Nanobody substitutions against a Bacteroidota aminomethyltransferase-type domain, and what each one does at the interface

The target is an aminomethyltransferase C-terminal domain-containing protein from Bacteroidota, and the sequence here may be only one domain of it. The binder is a nanobody of 119 residues that reaches the target mainly through its three loops, CDR1 to CDR3. Every structure and every outcome below is computed by a model, not measured, so whether any of these designs really binds is unknown.

Target sequence: MPANLPFTKDFTARPILEAQKSAGPSRKLVGFEMIDKGIARHDYEICDKDGNPIGKVTSGTQAPSLGKAIGLGYVQTAFTVIDTEIFIKVRNSLLKAKVVKVPFA

Starting binder: QVQLQESGGGLVQAGGSLRLSCAASGITGIVLERAWYRQTPGKQRERIAIINHGGDTDYVDSVKGRFTISRDDAKNTMYLQMNSLIPEDTAVYYCNLIRYERGEFPGFWGRGTQVTVSS

Modelled complex:
Amino acid sequence: MPANLPFTKDFTARPILEAQKSAGPSRKLVGFEMIDKGIARHDYEICDKDGNPIGKVTSGTQAPSLGKAIGLGYVQTAFTVIDTEIFIKVRNSLLKAKVVKVPFA
Amino acid sequence: QVQLQESGGGLVQAGGSLRLSCAASGITGIVLERAWYRQTPGKQRERIAIINHGGDTDYVDSVKGRFTISRDDAKNTMYLQMNSLIPEDTAVYYCNLIRYERGEFPGFWGRGTQVTVSS
């Protein structure tokens, strides 16, 4: 969604578009499986491949039968398609994960 | 099969309190998150509080400081303590549970309980 801002002397429509951008995009809950080794923990940032923030982890743990880490988090709606790659920011590293949708009734 | 049953809803005056409960049965696998959602007519369900496997909690701003999610693992029950209620809290409240099983993240919902806050 559009970013925010005050309009100064410019007579364009830019301040309206910037205010719409500042409302931010909606986020949806997704599940994910880690591709890179690591456990996503509560409050870790979720990023796109370039390190731009797109969301936040709410839950993460080791899967009991697979030795694979799994988690839940909110991400911007554009990143909610099954198999989308997302990245969990751990200190200075981006750990790759793959989206698995959480069905809602 | 997982089943969830809410209770504790009702009519309350503004400024009052309610405690919602959500009893669960049939749980297998890892429960990653339990959550409370609410819905007013004509609007989408809003997730307002979560508690995850490790005990971490999060709240939306509109309820933060007023509502507290908790759980009792021995009873397979989670709770929502709702304090300082305002008319805008009027909604159907749903409990939700997400687990991981066989490579999937199945989610389960209760039937909902009505909370009505009168001015």

Residues are counted straight along each chain as shown, not by an antibody numbering scheme.

The site is mostly strand surface. Target residues Gly31 to Glu33, Thr58 to Ala63 and Ile70 to Leu72 form its middle, Arg41, His42 and Asp43 lie at one side, and the tail from Val100 to Ala105 lies along another. In the starting pose, CDR1 of the binder meets Ser59 and Leu72, CDR2 meets Thr58 and His42, and Phe105 in CDR3 sits against Gly31, Phe32, Leu72 and Val100. Each candidate below is one substitution made in the working design, meaning the best design so far.

1. It seems that phenylalanine in place of Tyr100, when placed in the working design, is strongly unfavorable to predicted binding. Tyr100 is in CDR3, where it hydrogen-bonds to the target's Glu33 and rests against the target's Ile70. With phenylalanine the model no longer settles on a trustworthy pose, so there are no new contacts to read. The likely reason is the missing hydroxyl: phenylalanine keeps the ring but cannot hydrogen-bond to that glutamate. Tyr100 stays.

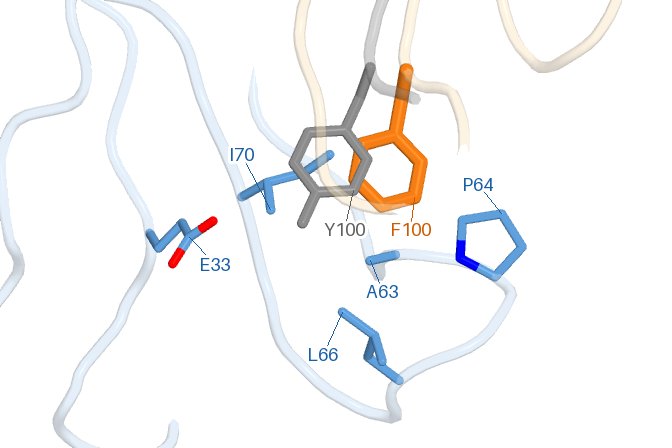
Phenylalanine in place of Tyr100, laid onto the earlier design's pose, with the old side chain gray, the new one orange and target residues Glu33, Ala63, Pro64, Leu66 and Ile70 blue. In every panel, a dashed line is a polar contact in that particular model; some don't hold up in repeat predictions, and the text doesn't count them.

2. The predicted interaction between the target and the variant with aspartate in place of Gly54 benefits. Gly54 is in CDR2 and has no steady contact with the target. The new aspartate forms a salt bridge with the target's Arg41, and the pairing of opposite charges probably accounts for the gain. Asp54 is carried forward into the working design.

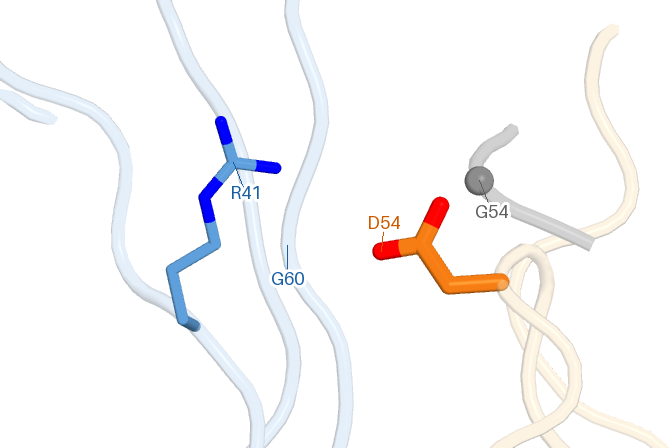
Aspartate in place of Gly54, shown with target residues Arg41 and Gly60.

3. The variant with methionine in place of Ile98 looks like neither a better nor a worse binder than the working design, as far as the model can tell. Ile98, in CDR3, packs against the target's Leu72 and Phe104. Methionine keeps both and adds Pro103, while the binder's Asn96 loses its contact with Phe104. One greasy side chain replaces another of similar size, which may be why so little changes. Ile98 stays.

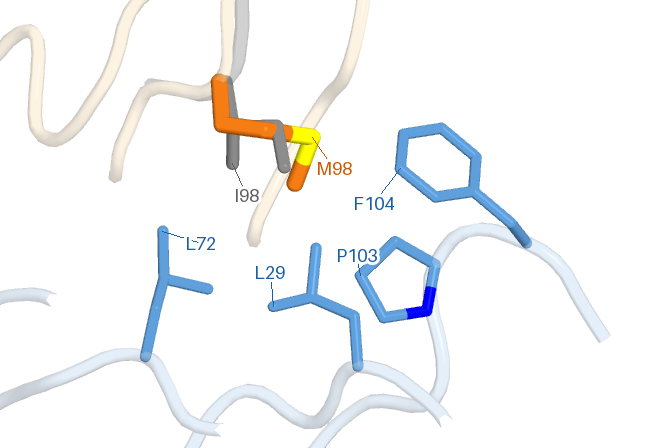
Methionine in place of Ile98, shown with target residues Leu29, Leu72, Pro103 and Phe104.

4. Predicted affinity class for serine in place of Phe105: severely compromised. Phe105 is in CDR3 and packs against the target's Gly31, Leu72, Val100 and Lys101. Serine only grazes that area, the whole pose shifts, and the binder's Asn96, Ile98 and Trp109 all lose their contact with the target's Phe104. A small polar side chain probably cannot fill the space of a large hydrophobic one. Phe105 stays.

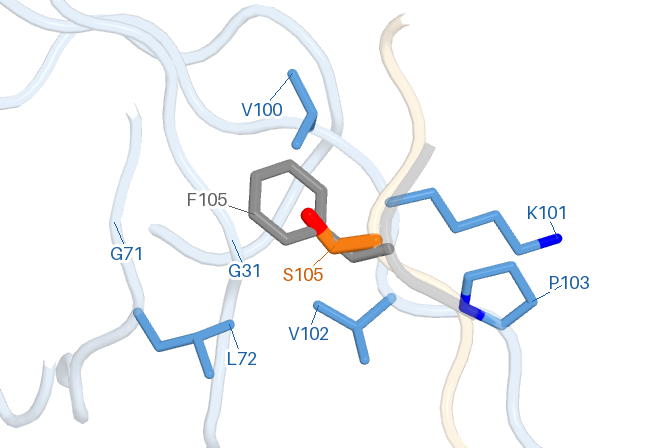
Serine in place of Phe105, shown with target residues Gly31, Gly71, Leu72, Val100, Lys101, Val102 and Pro103.

5. The predicted grip of the variant with leucine in place of Asp56 on the target loosens. Asp56 is in CDR2, against the target's His42. Leucine still packs on that histidine, and elsewhere the binder's Phe105 loses its contact with the target's Lys101. What leucine cannot supply is the negative charge, which may suit a histidine that can turn positive. Asp56 stays.

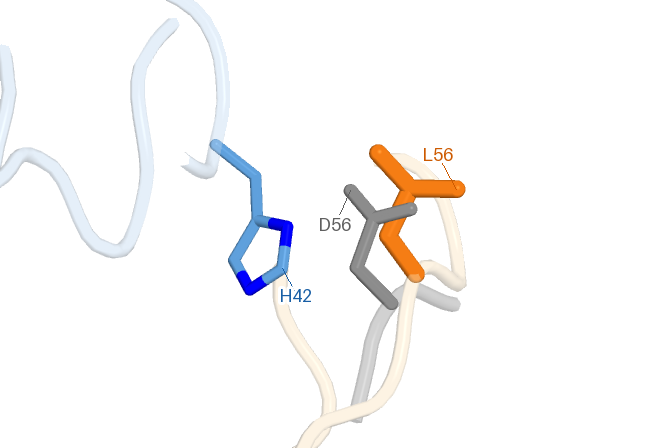
Leucine in place of Asp56, shown with target residue His42.

6. The variant with asparagine in place of the binder's Glu33 is predicted to engage the target far less strongly than the working design does. This CDR1 glutamate hydrogen-bonds to the target's Thr58 and Ser59 and also packs against Ser59 and Leu72. With asparagine, the model finds no pose it can stand behind. Asparagine is polar too, but it is shorter and uncharged, so it may not replace those bonds. Glu33 stays.

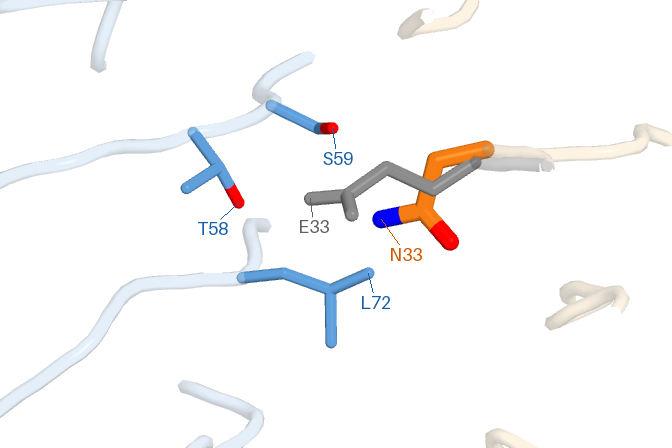
Asparagine in place of the binder's Glu33, laid onto the earlier design's pose, with target residues Thr58, Ser59 and Leu72.

7. It seems that glutamine in place of Asn52, when placed in the working design, is very unfavorable to predicted binding. The side chain of Asn52, in CDR2, hydrogen-bonds to the backbone of the target's Thr58 and packs on Ser59. Glutamine carries the same amide group on a longer chain, yet the predicted pose becomes unreliable. The extra length is the plausible culprit, since the chemistry is otherwise the same. Asn52 stays.

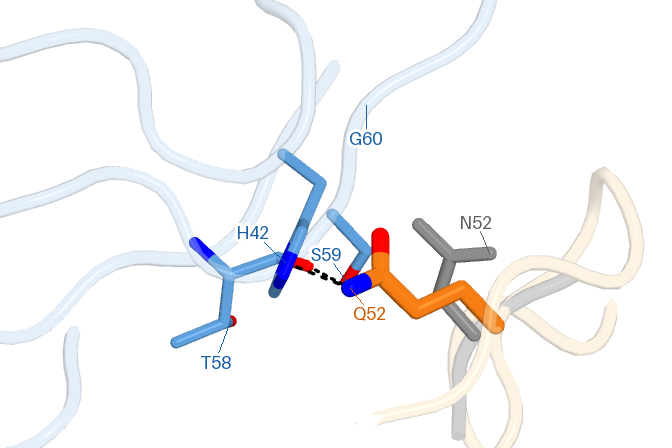
Glutamine in place of Asn52, shown with target residues His42, Thr58, Ser59 and Gly60.

8. The predicted interaction between the target and the variant with histidine in place of Phe105 suffers badly. This is the same CDR3 position as in candidate 4, packed against the target's Gly31, Leu72, Val100 and Lys101. Histidine keeps an aromatic ring, but the model cannot place the binder with any confidence. The ring is smaller and more polar, which probably suits this greasy patch poorly. Phe105 stays.

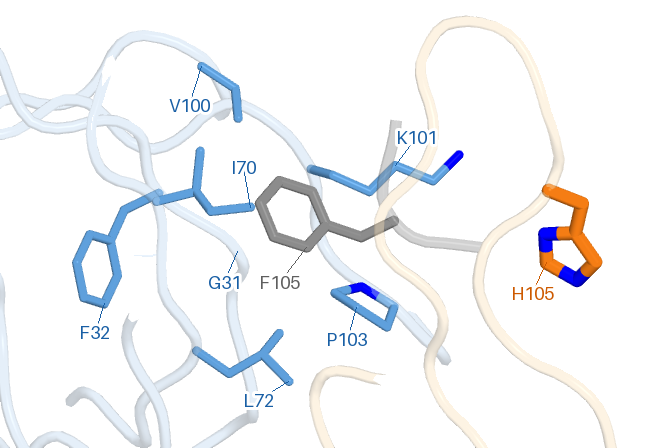
Histidine in place of Phe105, laid onto the earlier design's pose, with target residues Gly31, Phe32, Ile70, Leu72, Val100, Lys101 and Pro103.

9. The variant with histidine in place of Asp58 looks like a much worse binder than the working design, according to the model. Asp58 is in CDR2, where it hydrogen-bonds to the target's His42 and packs on it, with the like-charged Asp43 close by. Histidine keeps the bond and the packing and removes the clash of charges. The pose shifts, though, and the binder's Arg47 loses its hydrogen bond to the target's Tyr74, even as Phe105 gains packing on Phe32 and Gly107 gains a backbone bond to Pro103. These contacts do not really explain so large a drop. Asp58 stays.

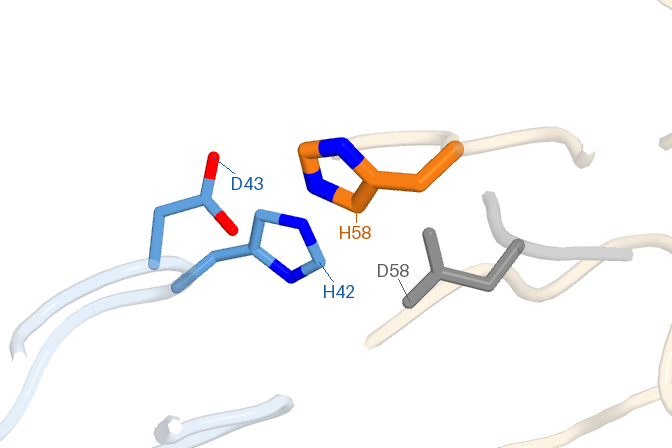
Histidine in place of Asp58, shown with target residues His42 and Asp43.

10. Predicted affinity class for serine in place of the binder's Glu33: severely compromised. This is the CDR1 glutamate of candidate 6, bonded to the target's Thr58 and Ser59. Again no dependable pose emerges. Serine can hydrogen-bond, but like asparagine it is shorter than glutamate and has no charge, so the same inference holds. Glu33 stays.

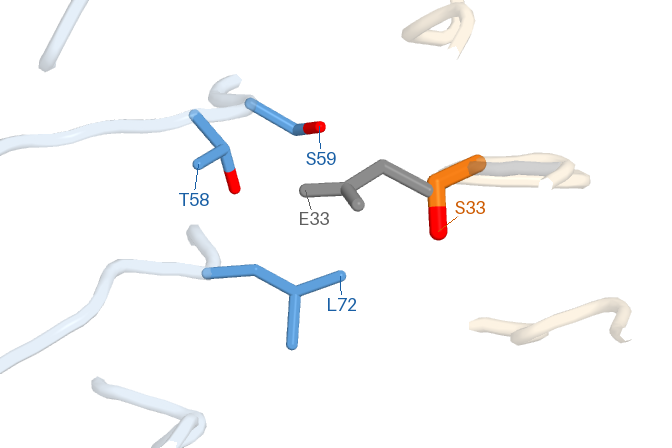
Serine in place of the binder's Glu33, laid onto the earlier design's pose, with target residues Thr58, Ser59 and Leu72.

11. The predicted grip of the variant with valine in place of Phe105 on the target loosens dramatically. Valine still packs on the target's Gly31 and Leu72, but it trades Val100 and Lys101 for Val102 and Pro103 as the pose shifts. Valine is hydrophobic, so greasiness alone does not seem to be enough here; the side chain probably needs size as well. Phe105 stays.

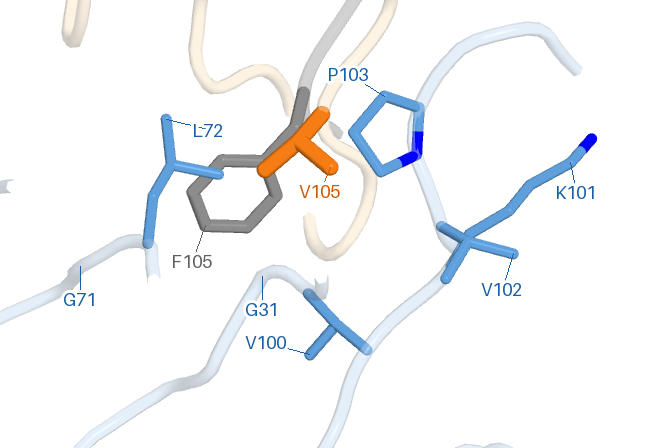
Valine in place of Phe105, shown with target residues Gly31, Gly71, Leu72, Val100, Lys101, Val102 and Pro103.

12. The variant with threonine in place of Pro106 is predicted to engage the target more strongly than the working design does. Pro106 is in CDR3 and has no steady contact with the target, and neither does the threonine. The pose shifts, but the contacts do not say why that helps. Proline restricts the backbone more than threonine does, so a freer loop is one possibility. Thr106 joins Asp54 in the working design.

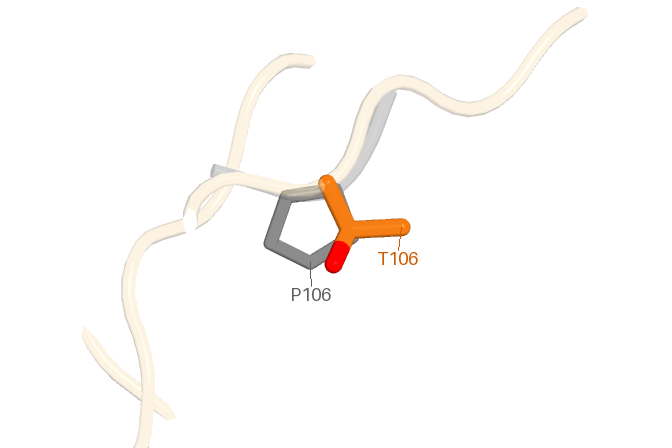
Threonine in place of Pro106, with no target residue close enough to be drawn.

13. It seems that isoleucine in place of Leu32, when placed in the working design, is unfavorable to predicted binding. Leu32 is in CDR1 and packs on the target's Ser59, Ile70, Gly71 and Leu72, while its backbone hydrogen-bonds to Ser59. Isoleucine keeps all the packing but loses the backbone bond. Isoleucine branches nearer the backbone, which may disturb the loop just enough to cost that bond. Leu32 stays.

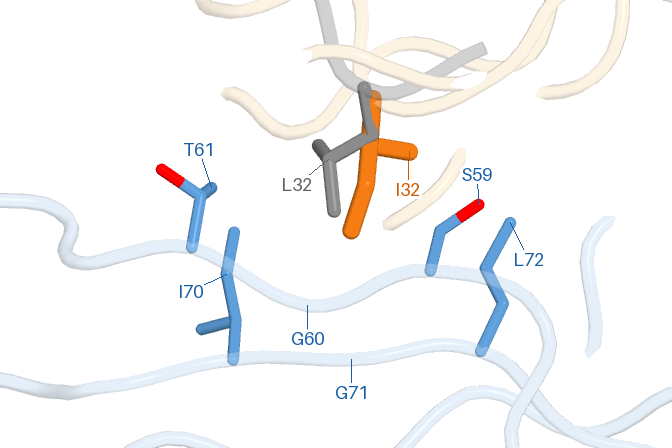
Isoleucine in place of Leu32, shown with target residues Ser59, Gly60, Thr61, Ile70, Gly71 and Leu72.

14. The predicted interaction between the target and the variant with tyrosine in place of His53 suffers. His53 is in CDR2 and makes only glancing contact with the target's Thr61. Tyrosine does no better there, and the binder's Arg47 loses its hydrogen bond to the target's Tyr74. The larger side chain may be crowding the area without earning a contact of its own. His53 stays.

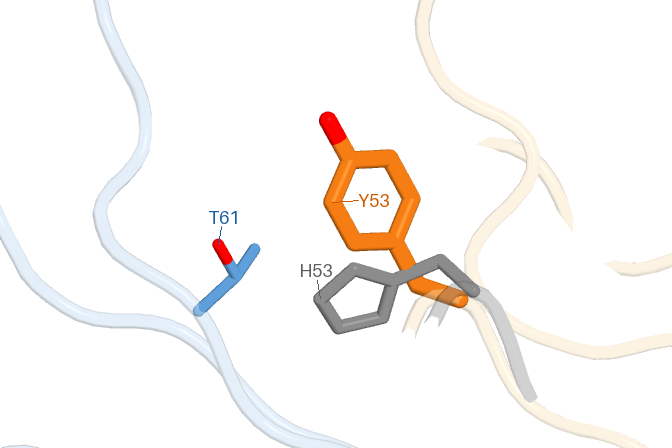
Tyrosine in place of His53, with the old binder laid onto the new pose and target residue Thr61 drawn.

15. The variant with glutamate in place of His53 looks like neither a better nor a worse binder than the working design, on the model's reckoning. Glutamate also does little more than brush the target's Thr61. The neighboring Asp54 shows its salt bridge with the target's Arg41 here, a contact missing from the working design's current pose, yet no overall gain follows. A charged side chain probably finds little to pair with at Thr61. His53 stays.

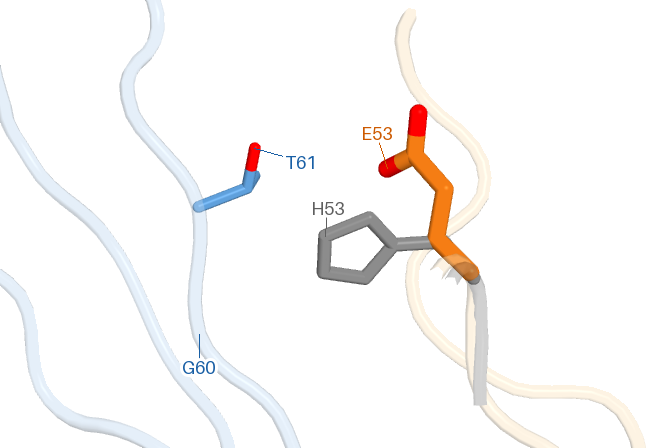
Glutamate in place of His53, shown with target residues Gly60 and Thr61.

16. Predicted affinity class for isoleucine in place of His53: improved. At the same CDR2 position, isoleucine packs properly against the target's Thr61, where histidine only skims it. A compact hydrophobic side chain probably suits the methyl group of that threonine. Ile53 is carried forward alongside Asp54 and Thr106.

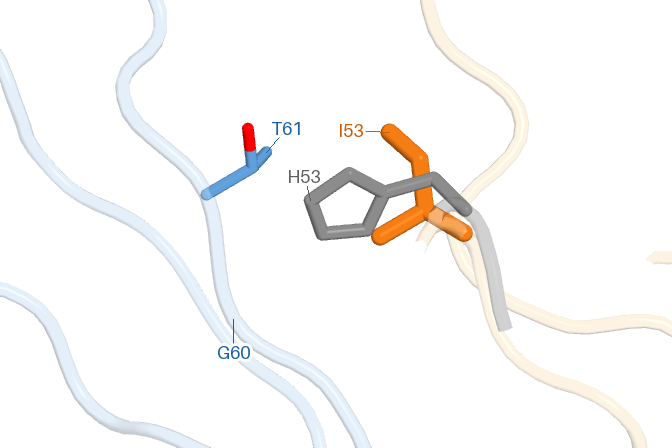
Isoleucine in place of His53, shown with target residues Gly60 and Thr61.

17. The predicted grip of the variant with leucine in place of Gly107 on the target loosens. Gly107, in CDR3, pairs backbone to backbone with the target's Pro103 and Ala105. Leucine packs on Phe104 instead, but those backbone bonds go, the pose shifts, and Leu32 loses its backbone bond to Ser59. A bulky side chain probably keeps the loop from lying as close to the target's tail. Gly107 stays.

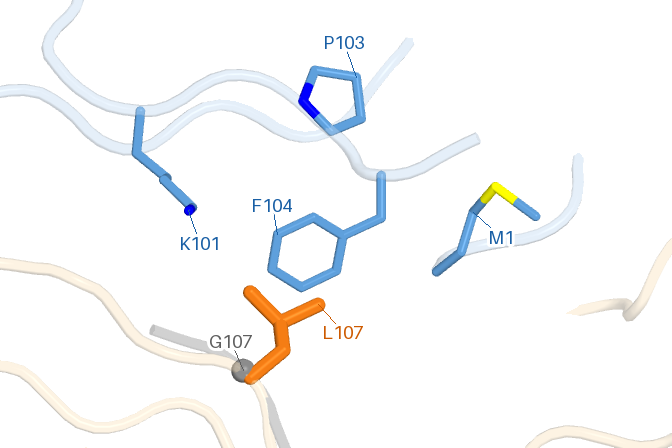
Leucine in place of Gly107, shown with target residues Met1, Lys101, Pro103 and Phe104.

The best design overall is therefore the one carrying Asp54, Thr106 and Ile53, and it is predicted to bind far better than the starting binder.

Final binder: QVQLQESGGGLVQAGGSLRLSCAASGITGIVLERAWYRQTPGKQRERIAIINIDGDTDYVDSVKGRFTISRDDAKNTMYLQMNSLIPEDTAVYYCNLIRYERGEFTGFWGRGTQVTVSS

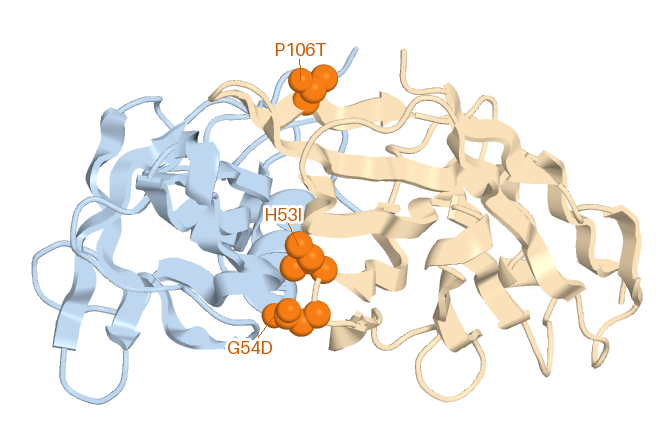
The whole final complex, with the target pale blue, the binder pale orange and the side chains that differ from the start as orange spheres.

So what does this target want from a binder? The predictions favor a large, fully hydrophobic aromatic at 105, set against the target's Gly31, Leu72 and Val100; serine, histidine and valine all fall far short there. They favor glutamate at 33, facing Thr58 and Ser59, over shorter neutral side chains. They also favor asparagine at 52 over the longer glutamine, and tyrosine at 100, whose hydroxyl reaches the target's Glu33.

Around the target's His42, the acids at 56 and 58 are worth keeping, though only one replacement was tried at each and the contacts leave the result at 58 largely unexplained. Leucine at 32 and glycine at 107 appear to matter partly for the backbone hydrogen bonds they allow, so avoid changes that disturb those loops. Position 98 looks more forgiving, at least between isoleucine and methionine.

At the edge of CDR2, a compact hydrophobic residue at 53 suits Thr61 better than histidine, tyrosine or glutamate. Aspartate at 54 helps when introduced, plausibly through Arg41, but that salt bridge is absent from the final predicted pose, so treat it as a contact that comes and goes. Threonine at 106 helps without touching the target, a reminder that loop residues can matter for reasons the contacts don't show.